A lone tyrosine, set among glutamates on a helix, marks this site on the target, an Archease domain-containing protein. Beside that acidic helix runs a short strand, leading into a loop that presents a leucine.

Target sequence: MRHNVSGHRSVPHTADLRIEAWAPTRNGCIRQAVLGTVESFLDTSSATAQQTRRRRITANRDDDLLVAALEEVIYLLETTGQAPADLRLSEADGGVDMTLEMIDAGAVAQVGAVPKAVSLNDLCLVRDEHGWQCSVTLDV

Starting minibinder, 64 residues: NREAQRAYLRALRERYEAQLERRFGADNPRVQEVIRELQALPDNYQEIVARFIRGMRELEPAER

All structures and binding outcomes here were predicted by computer, not measured.

In the starting design, the binder's first helix placed Gln5 and Tyr8 against target Tyr75, Tyr16 against target Glu71, and Gln19 along the strand. Its third helix set Tyr45 on the acidic helix, Phe52 and Met56 on target Leu120, and Arg57 beside target Asp63 and Asp64. Each variant was made from, and compared with, the best design so far, called the reference.

## Variant 1

With Leu12→Val, Tyr45→Leu, Phe52→Arg and Arg57→Gln, computed binding went down. No reliable pose emerged, but leucine could not supply Tyr45's hydrogen bonds to the target backbone, nor glutamine Arg57's salt bridges to target Asp63 and Asp64. A charge facing target Leu120 may also have hurt.

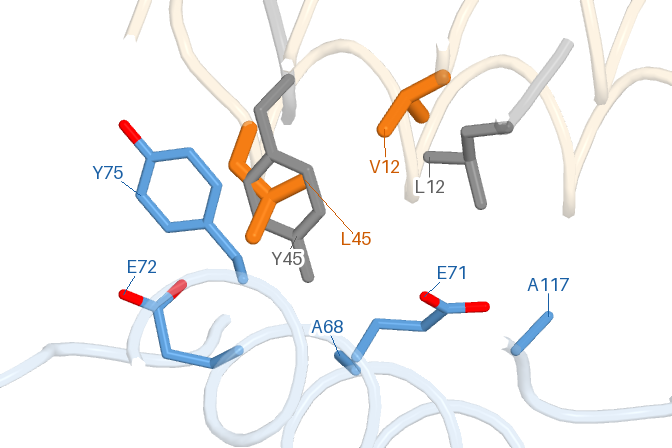
Tyr45→Leu and Leu12→Val near target Glu71, Tyr75 and Ala117, with old side chains gray, new ones orange and target residues blue. Throughout, dashed lines are the polar contacts of just the one model drawn; the text counts only contacts that most of the models share.

## Variant 2

Leu12→Pro and Met56→Ile sharply decreased predicted affinity. Leu12 had only grazed target Glu71 and Ala117, while Met56 had rested on target Leu120. The new contacts were uncertain, though proline plausibly disrupted the first helix.

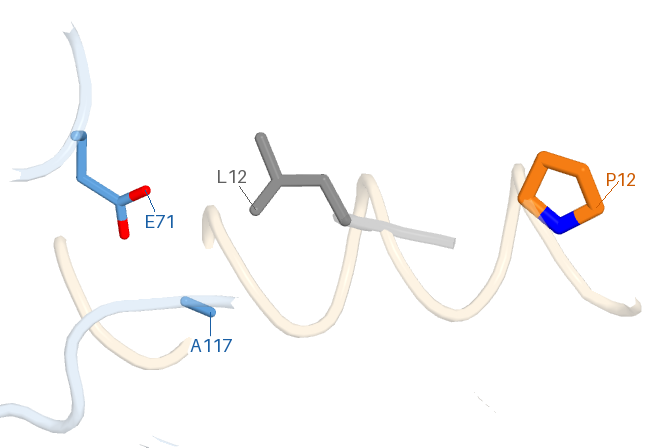
Leu12→Pro, overlaid on the reference pose, near target Glu71 and Ala117.

## Variant 3

The pairing of Tyr8→Trp and Phe52→Asp came out behind in the prediction. The binder could not be placed reliably. Tryptophan may have fitted poorly against target Tyr75 and Glu78, and aspartate was an unlikely partner for the target's hydrophobic Leu120.

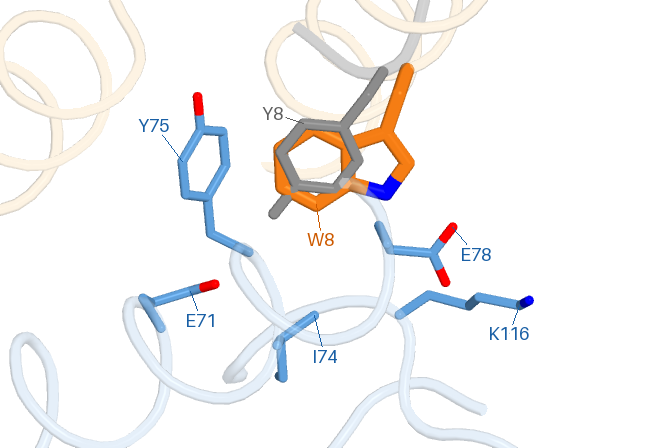
Tyr8→Trp beside target Ile74, Tyr75 and Glu78.

## Variant 4

Arg6→Glu, Glu14→Asp, Tyr45→Arg and Glu63→Ala lowered computed binding and left the pose uncertain. Only Tyr45 had held steady contacts, with target Glu71, Glu72 and Tyr75. That made its replacement the likeliest cause, despite arginine's complementary charge.

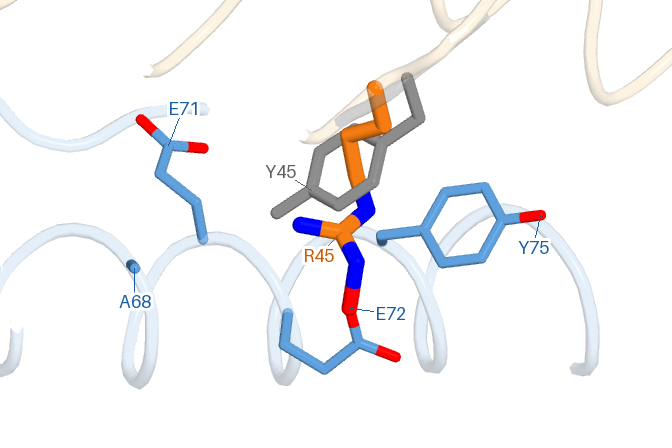
Tyr45→Arg among target Glu71, Glu72 and Tyr75.

## Variant 5

After Leu12→Asn and Gln19→Leu, predicted affinity fell steeply. Gln19 had hydrogen-bonded to the backbone of target Val118 and Leu120, which a leucine side chain cannot do. With no trustworthy pose, added polarity at binder position 12 remained another suspect.

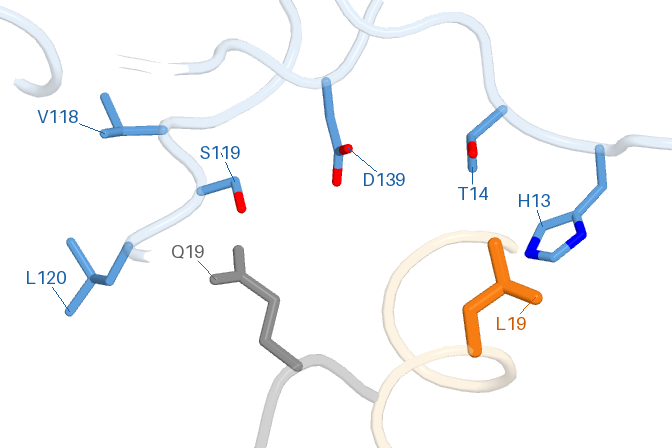
Gln19→Leu, overlaid on the reference pose, beside target Val118, Ser119 and Leu120.

## Variant 6

Arg15→Glu with Tyr16→Phe came out far behind in the prediction. Phenylalanine lacked the hydroxyl that had bonded to target Glu71, and glutamate brought negative charge toward a largely acidic site, where Arg15 had lain against target Lys116 and Ala117. Either could have mattered; the new arrangement was unresolved.

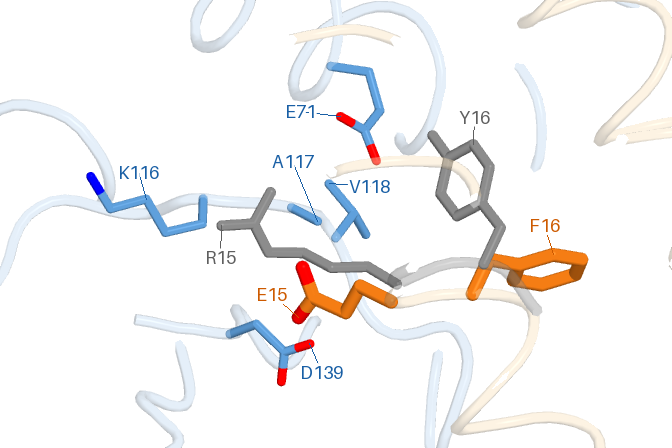
Arg15→Glu and Tyr16→Phe, overlaid on the reference pose, near target Glu71, Lys116 and Asp139.

## Variant 7

Gln19→Val and Gln46→Met sent computed binding far down, with no dependable pose. Since Gln46 had scarcely reached the target, losing Gln19's hydrogen bonds to the target backbone seemed the likelier cause. Valine also tends to destabilize helices.

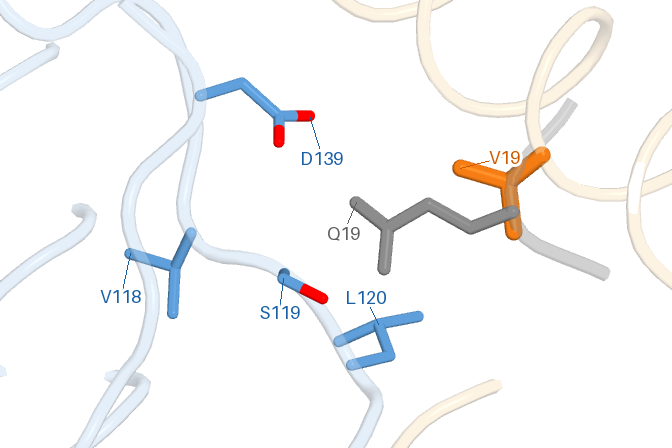
Gln19→Val facing target Val118, Ser119 and Leu120.

## Variant 8

With Gln5→Glu and Tyr45→His, predicted affinity increased greatly. Glu5 kept the hydrogen bond to target Tyr75 and added packing against that ring and target Thr79. His45 still bonded to the backbone of target Glu71, but engaged the side chain of target Glu72 instead of its backbone.

The binder's neighboring Gln46 gained hydrogen bonds to target Glu72 and the backbone of target Arg56, perhaps because the smaller ring let the third helix settle closer. Neither swap was tested alone, and both entered the new reference.

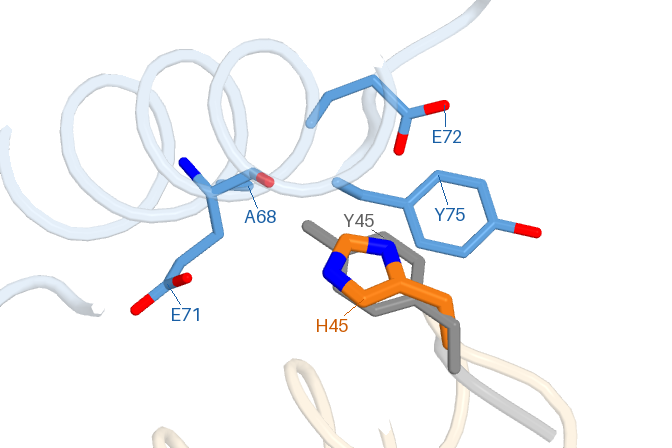
Tyr45→His among target Glu71, Glu72 and Tyr75.

## Variant 9

Arg15→His, Gln19→Tyr, Gln46→Asp and Arg57→Tyr cut computed binding severely. The pose was unclear, but the swaps removed two hydrogen-bonding glutamines and the arginines that had formed salt bridges with target Asp139, Asp63 and Asp64, probably too much polar pairing to lose at once.

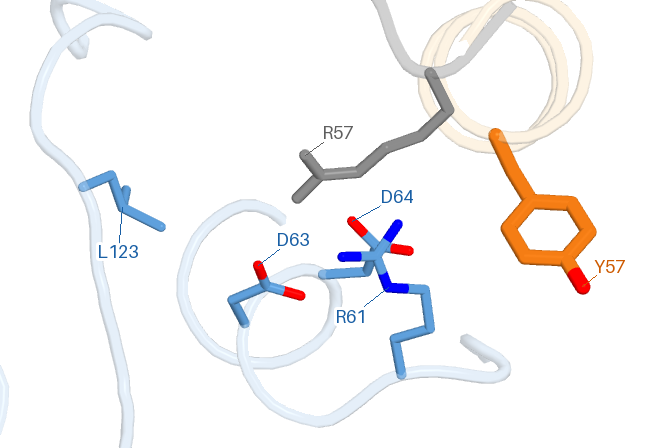
Arg57→Tyr near target Arg61, Asp63 and Asp64.

## Variant 10

Ala11→Arg and Ile53→Leu came out ahead in the prediction and were carried forward. Arg11 just reached target Glu78, while Leu53 covered target Asp64 and Val67 as isoleucine had. Elsewhere in the binder, Val49 gained contact with target Ala68, Arg15 switched from target Asp139 to Glu71, and Gln19 lost its bond to target Val118. Charge attraction or leucine's better fit in a helix may have helped.

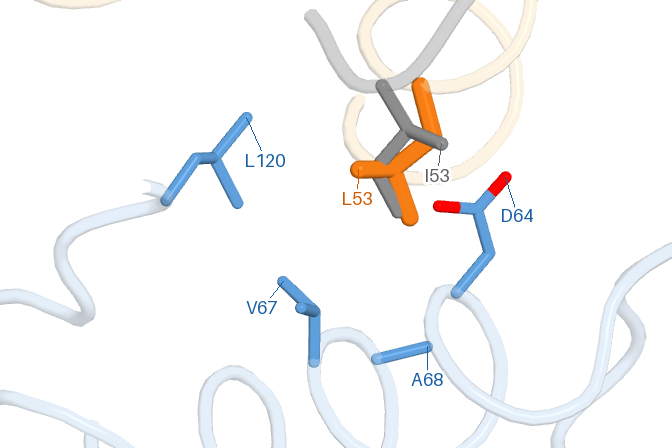
Ile53→Leu beside target Asp64, Val67 and Leu120.

## Variant 11

Following Glu5→Trp and Tyr8→Leu, predicted affinity decreased markedly. The contacts did little to explain it: Trp5 still hydrogen-bonded to target Tyr75, and Leu8 still met target Tyr75 and Glu78, though no longer Thr79.

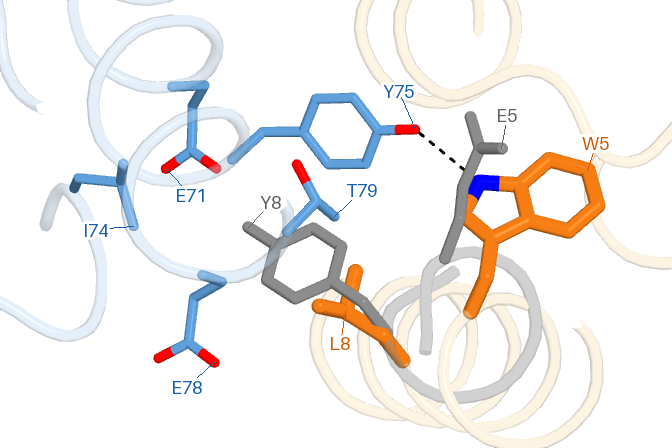
Tyr8→Leu and Glu5→Trp around target Tyr75, Glu78 and Thr79.

## Variant 12

Leu9→Val and Arg10→Gln left computed binding essentially unchanged, so the reference stood. The shorter valine lost touch with target Tyr75, suggesting that Leu9's contact was dispensable. Binder position 10 had no steady partner either way.

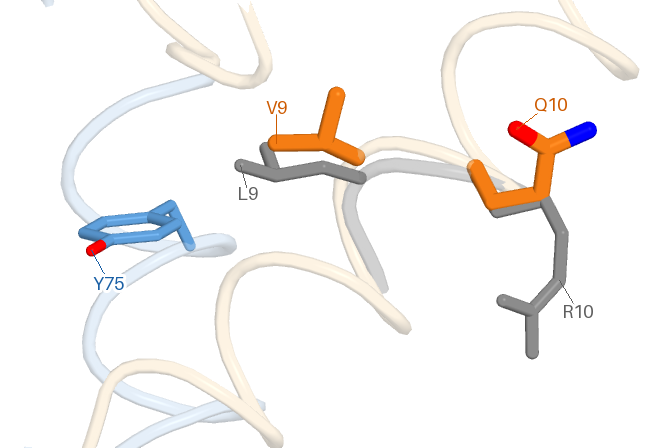
Leu9→Val and Arg10→Gln with target Tyr75.

## Variant 13

Arg15→Ile with Phe52→Leu came out about level in the prediction and was not kept. Leu52 preserved the hydrophobic contact with target Leu120. Ile15 stayed against target Ala117 but gave up the salt bridge to target Glu71, a loss possibly offset by Gln19 regaining hydrogen bonds to the target backbone.

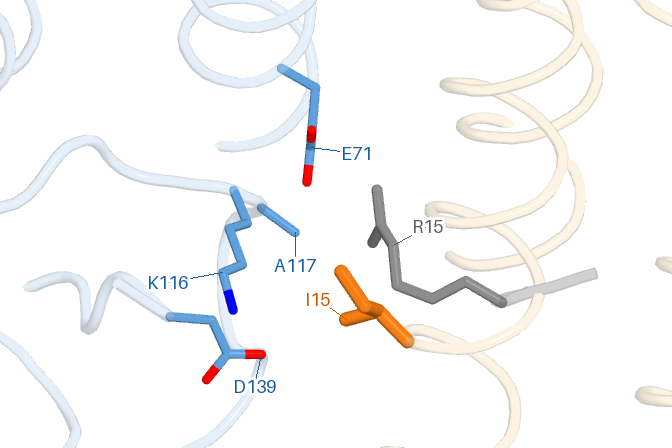
Arg15→Ile near target Glu71, Lys116 and Ala117.

## Variant 14

With Ala4→Arg, Ala50→Asp, Met56→Tyr and Glu63→Gln, computed binding went up, and all four joined the reference. Arg4 brushed target Glu78 and Thr79, Tyr56 took over methionine's place on target Leu120, and the other two made no steady contact. The binder's Arg15 returned to target Asp139. A broader hydrophobic face or extra positive charge near the acidic helix could have contributed, but neither was isolated.

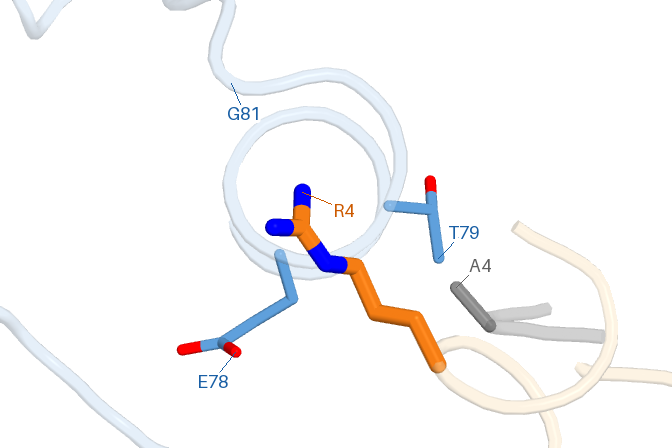
Ala4→Arg near target Glu78 and Thr79.

## Variant 15

Asn1→His and Arg15→Tyr made no appreciable difference to predicted affinity and were dropped. His1 had no lasting contact. Tyr15 lay against target Ala117 and Asp139, shedding both a salt bridge and a likely repulsion from target Lys116, effects that may have cancelled.

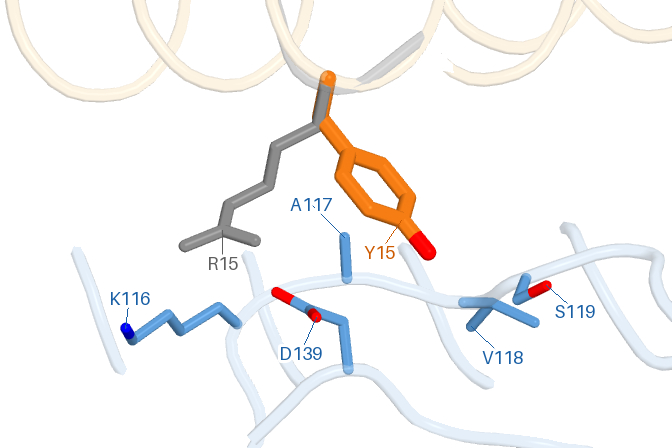
Arg15→Tyr beside target Lys116, Ala117 and Asp139.

## Variant 16

After His45→Gln and Val49→Thr, computed binding held roughly steady, and the reference stayed. Gln45 touched target Tyr75 without histidine's hydrogen bonds, while Thr49 kept target Glu71 but lost Ala68. Those bonds were apparently not essential in this background.

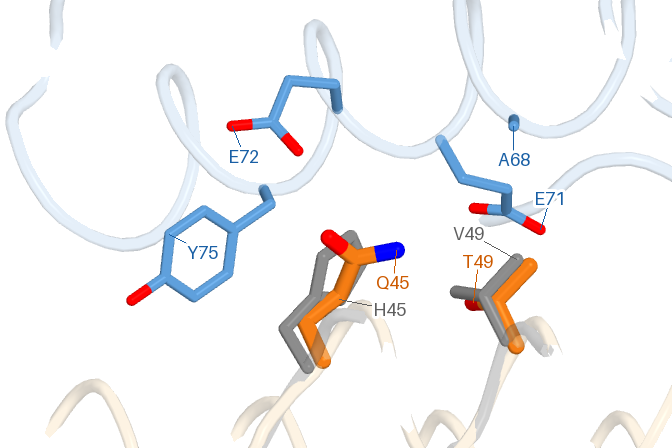
His45→Gln and Val49→Thr facing target Ala68, Glu71, Glu72 and Tyr75.

## Variant 17

Arg4→Met, Tyr8→Asn, Arg11→Glu and Arg57→Ala decreased predicted affinity. Arg11 had by now formed a salt bridge with target Glu78; this vanished, as did Arg57's bridges to target Asp63 and Asp64 and Glu5's hold on target Tyr75. A new hydrogen bond from Asn8 to target Glu78 seemingly could not compensate.

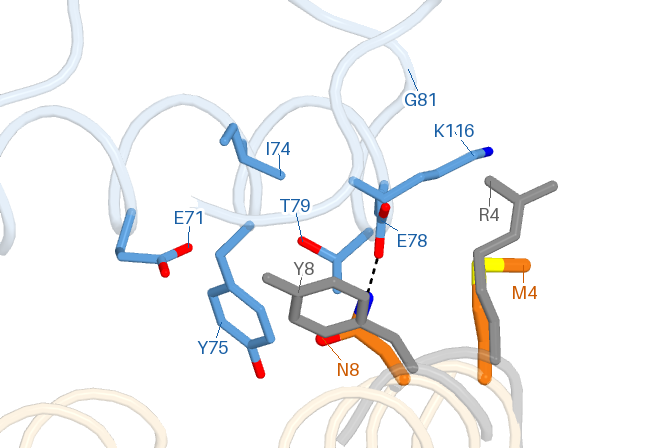
Tyr8→Asn and Arg4→Met near target Tyr75, Glu78 and Thr79.

## Variant 18

Glu5→Phe and Tyr56→Ile came out behind in the prediction. Phe5 leaned on target Tyr75 without hydrogen-bonding to it, and Ile56 still met target Leu120. The binder's Arg11 also lost its salt bridge to target Glu78, so weaker polar pairing at that end may have been responsible.

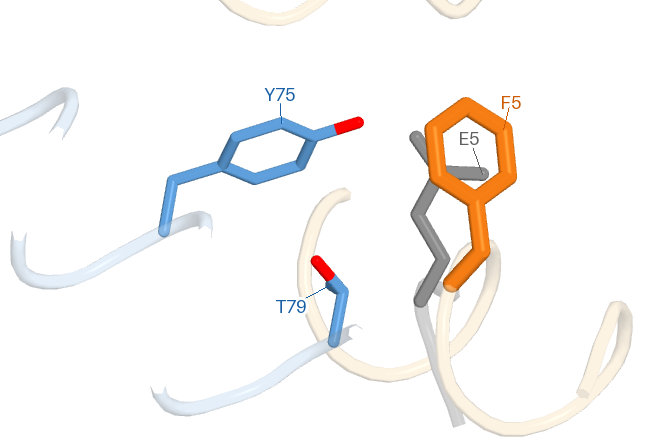
Glu5→Phe beside target Tyr75 and Thr79.

## What the predictions favored

Variant 14, which included the swaps of variants 8 and 10, was the best design, far ahead of the start in computed binding and with a confidently modelled interface.

Final sequence: NRERERAYLRRLRERYEAQLERRFGADNPRVQEVIRELQALPDNHQEIVDRFLRGYRELEPAQR

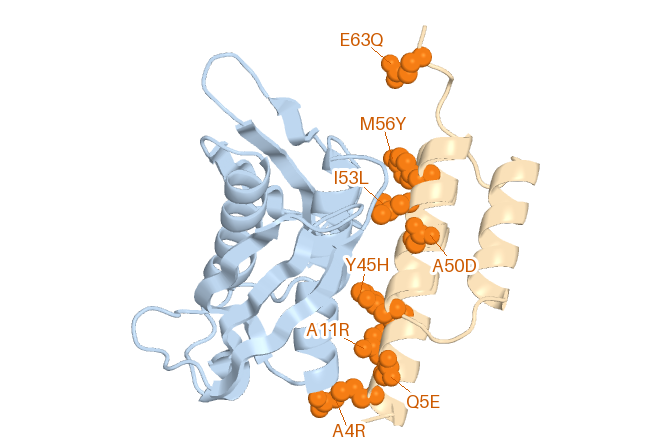
The final complex, with the target pale blue, the binder pale orange and side chains that differ from the start as orange spheres.

Because swaps always came in groups, single-position preferences remained inferences. On the binder's first helix, the predictions favored Glu5 and Tyr8 around target Tyr75, arginine near target Glu78, a hydrogen-bonding Tyr16 at target Glu71, and Gln19's amide against the backbone of target Val118 and Leu120. Binder position 15 tolerated isoleucine or tyrosine.

On the third helix, they favored histidine or glutamine at 45, a hydrogen-bonding Gln46, hydrophobic or aromatic side chains at 52, 53 and 56 around target Leu120, and Arg57 opposite target Asp63 and Asp64.

They argued against replacing the binder's Tyr8, Leu12, Gln19 or Arg57, and against aromatics at 5, leucine or arginine at 45, charge at 52 and isoleucine at 56.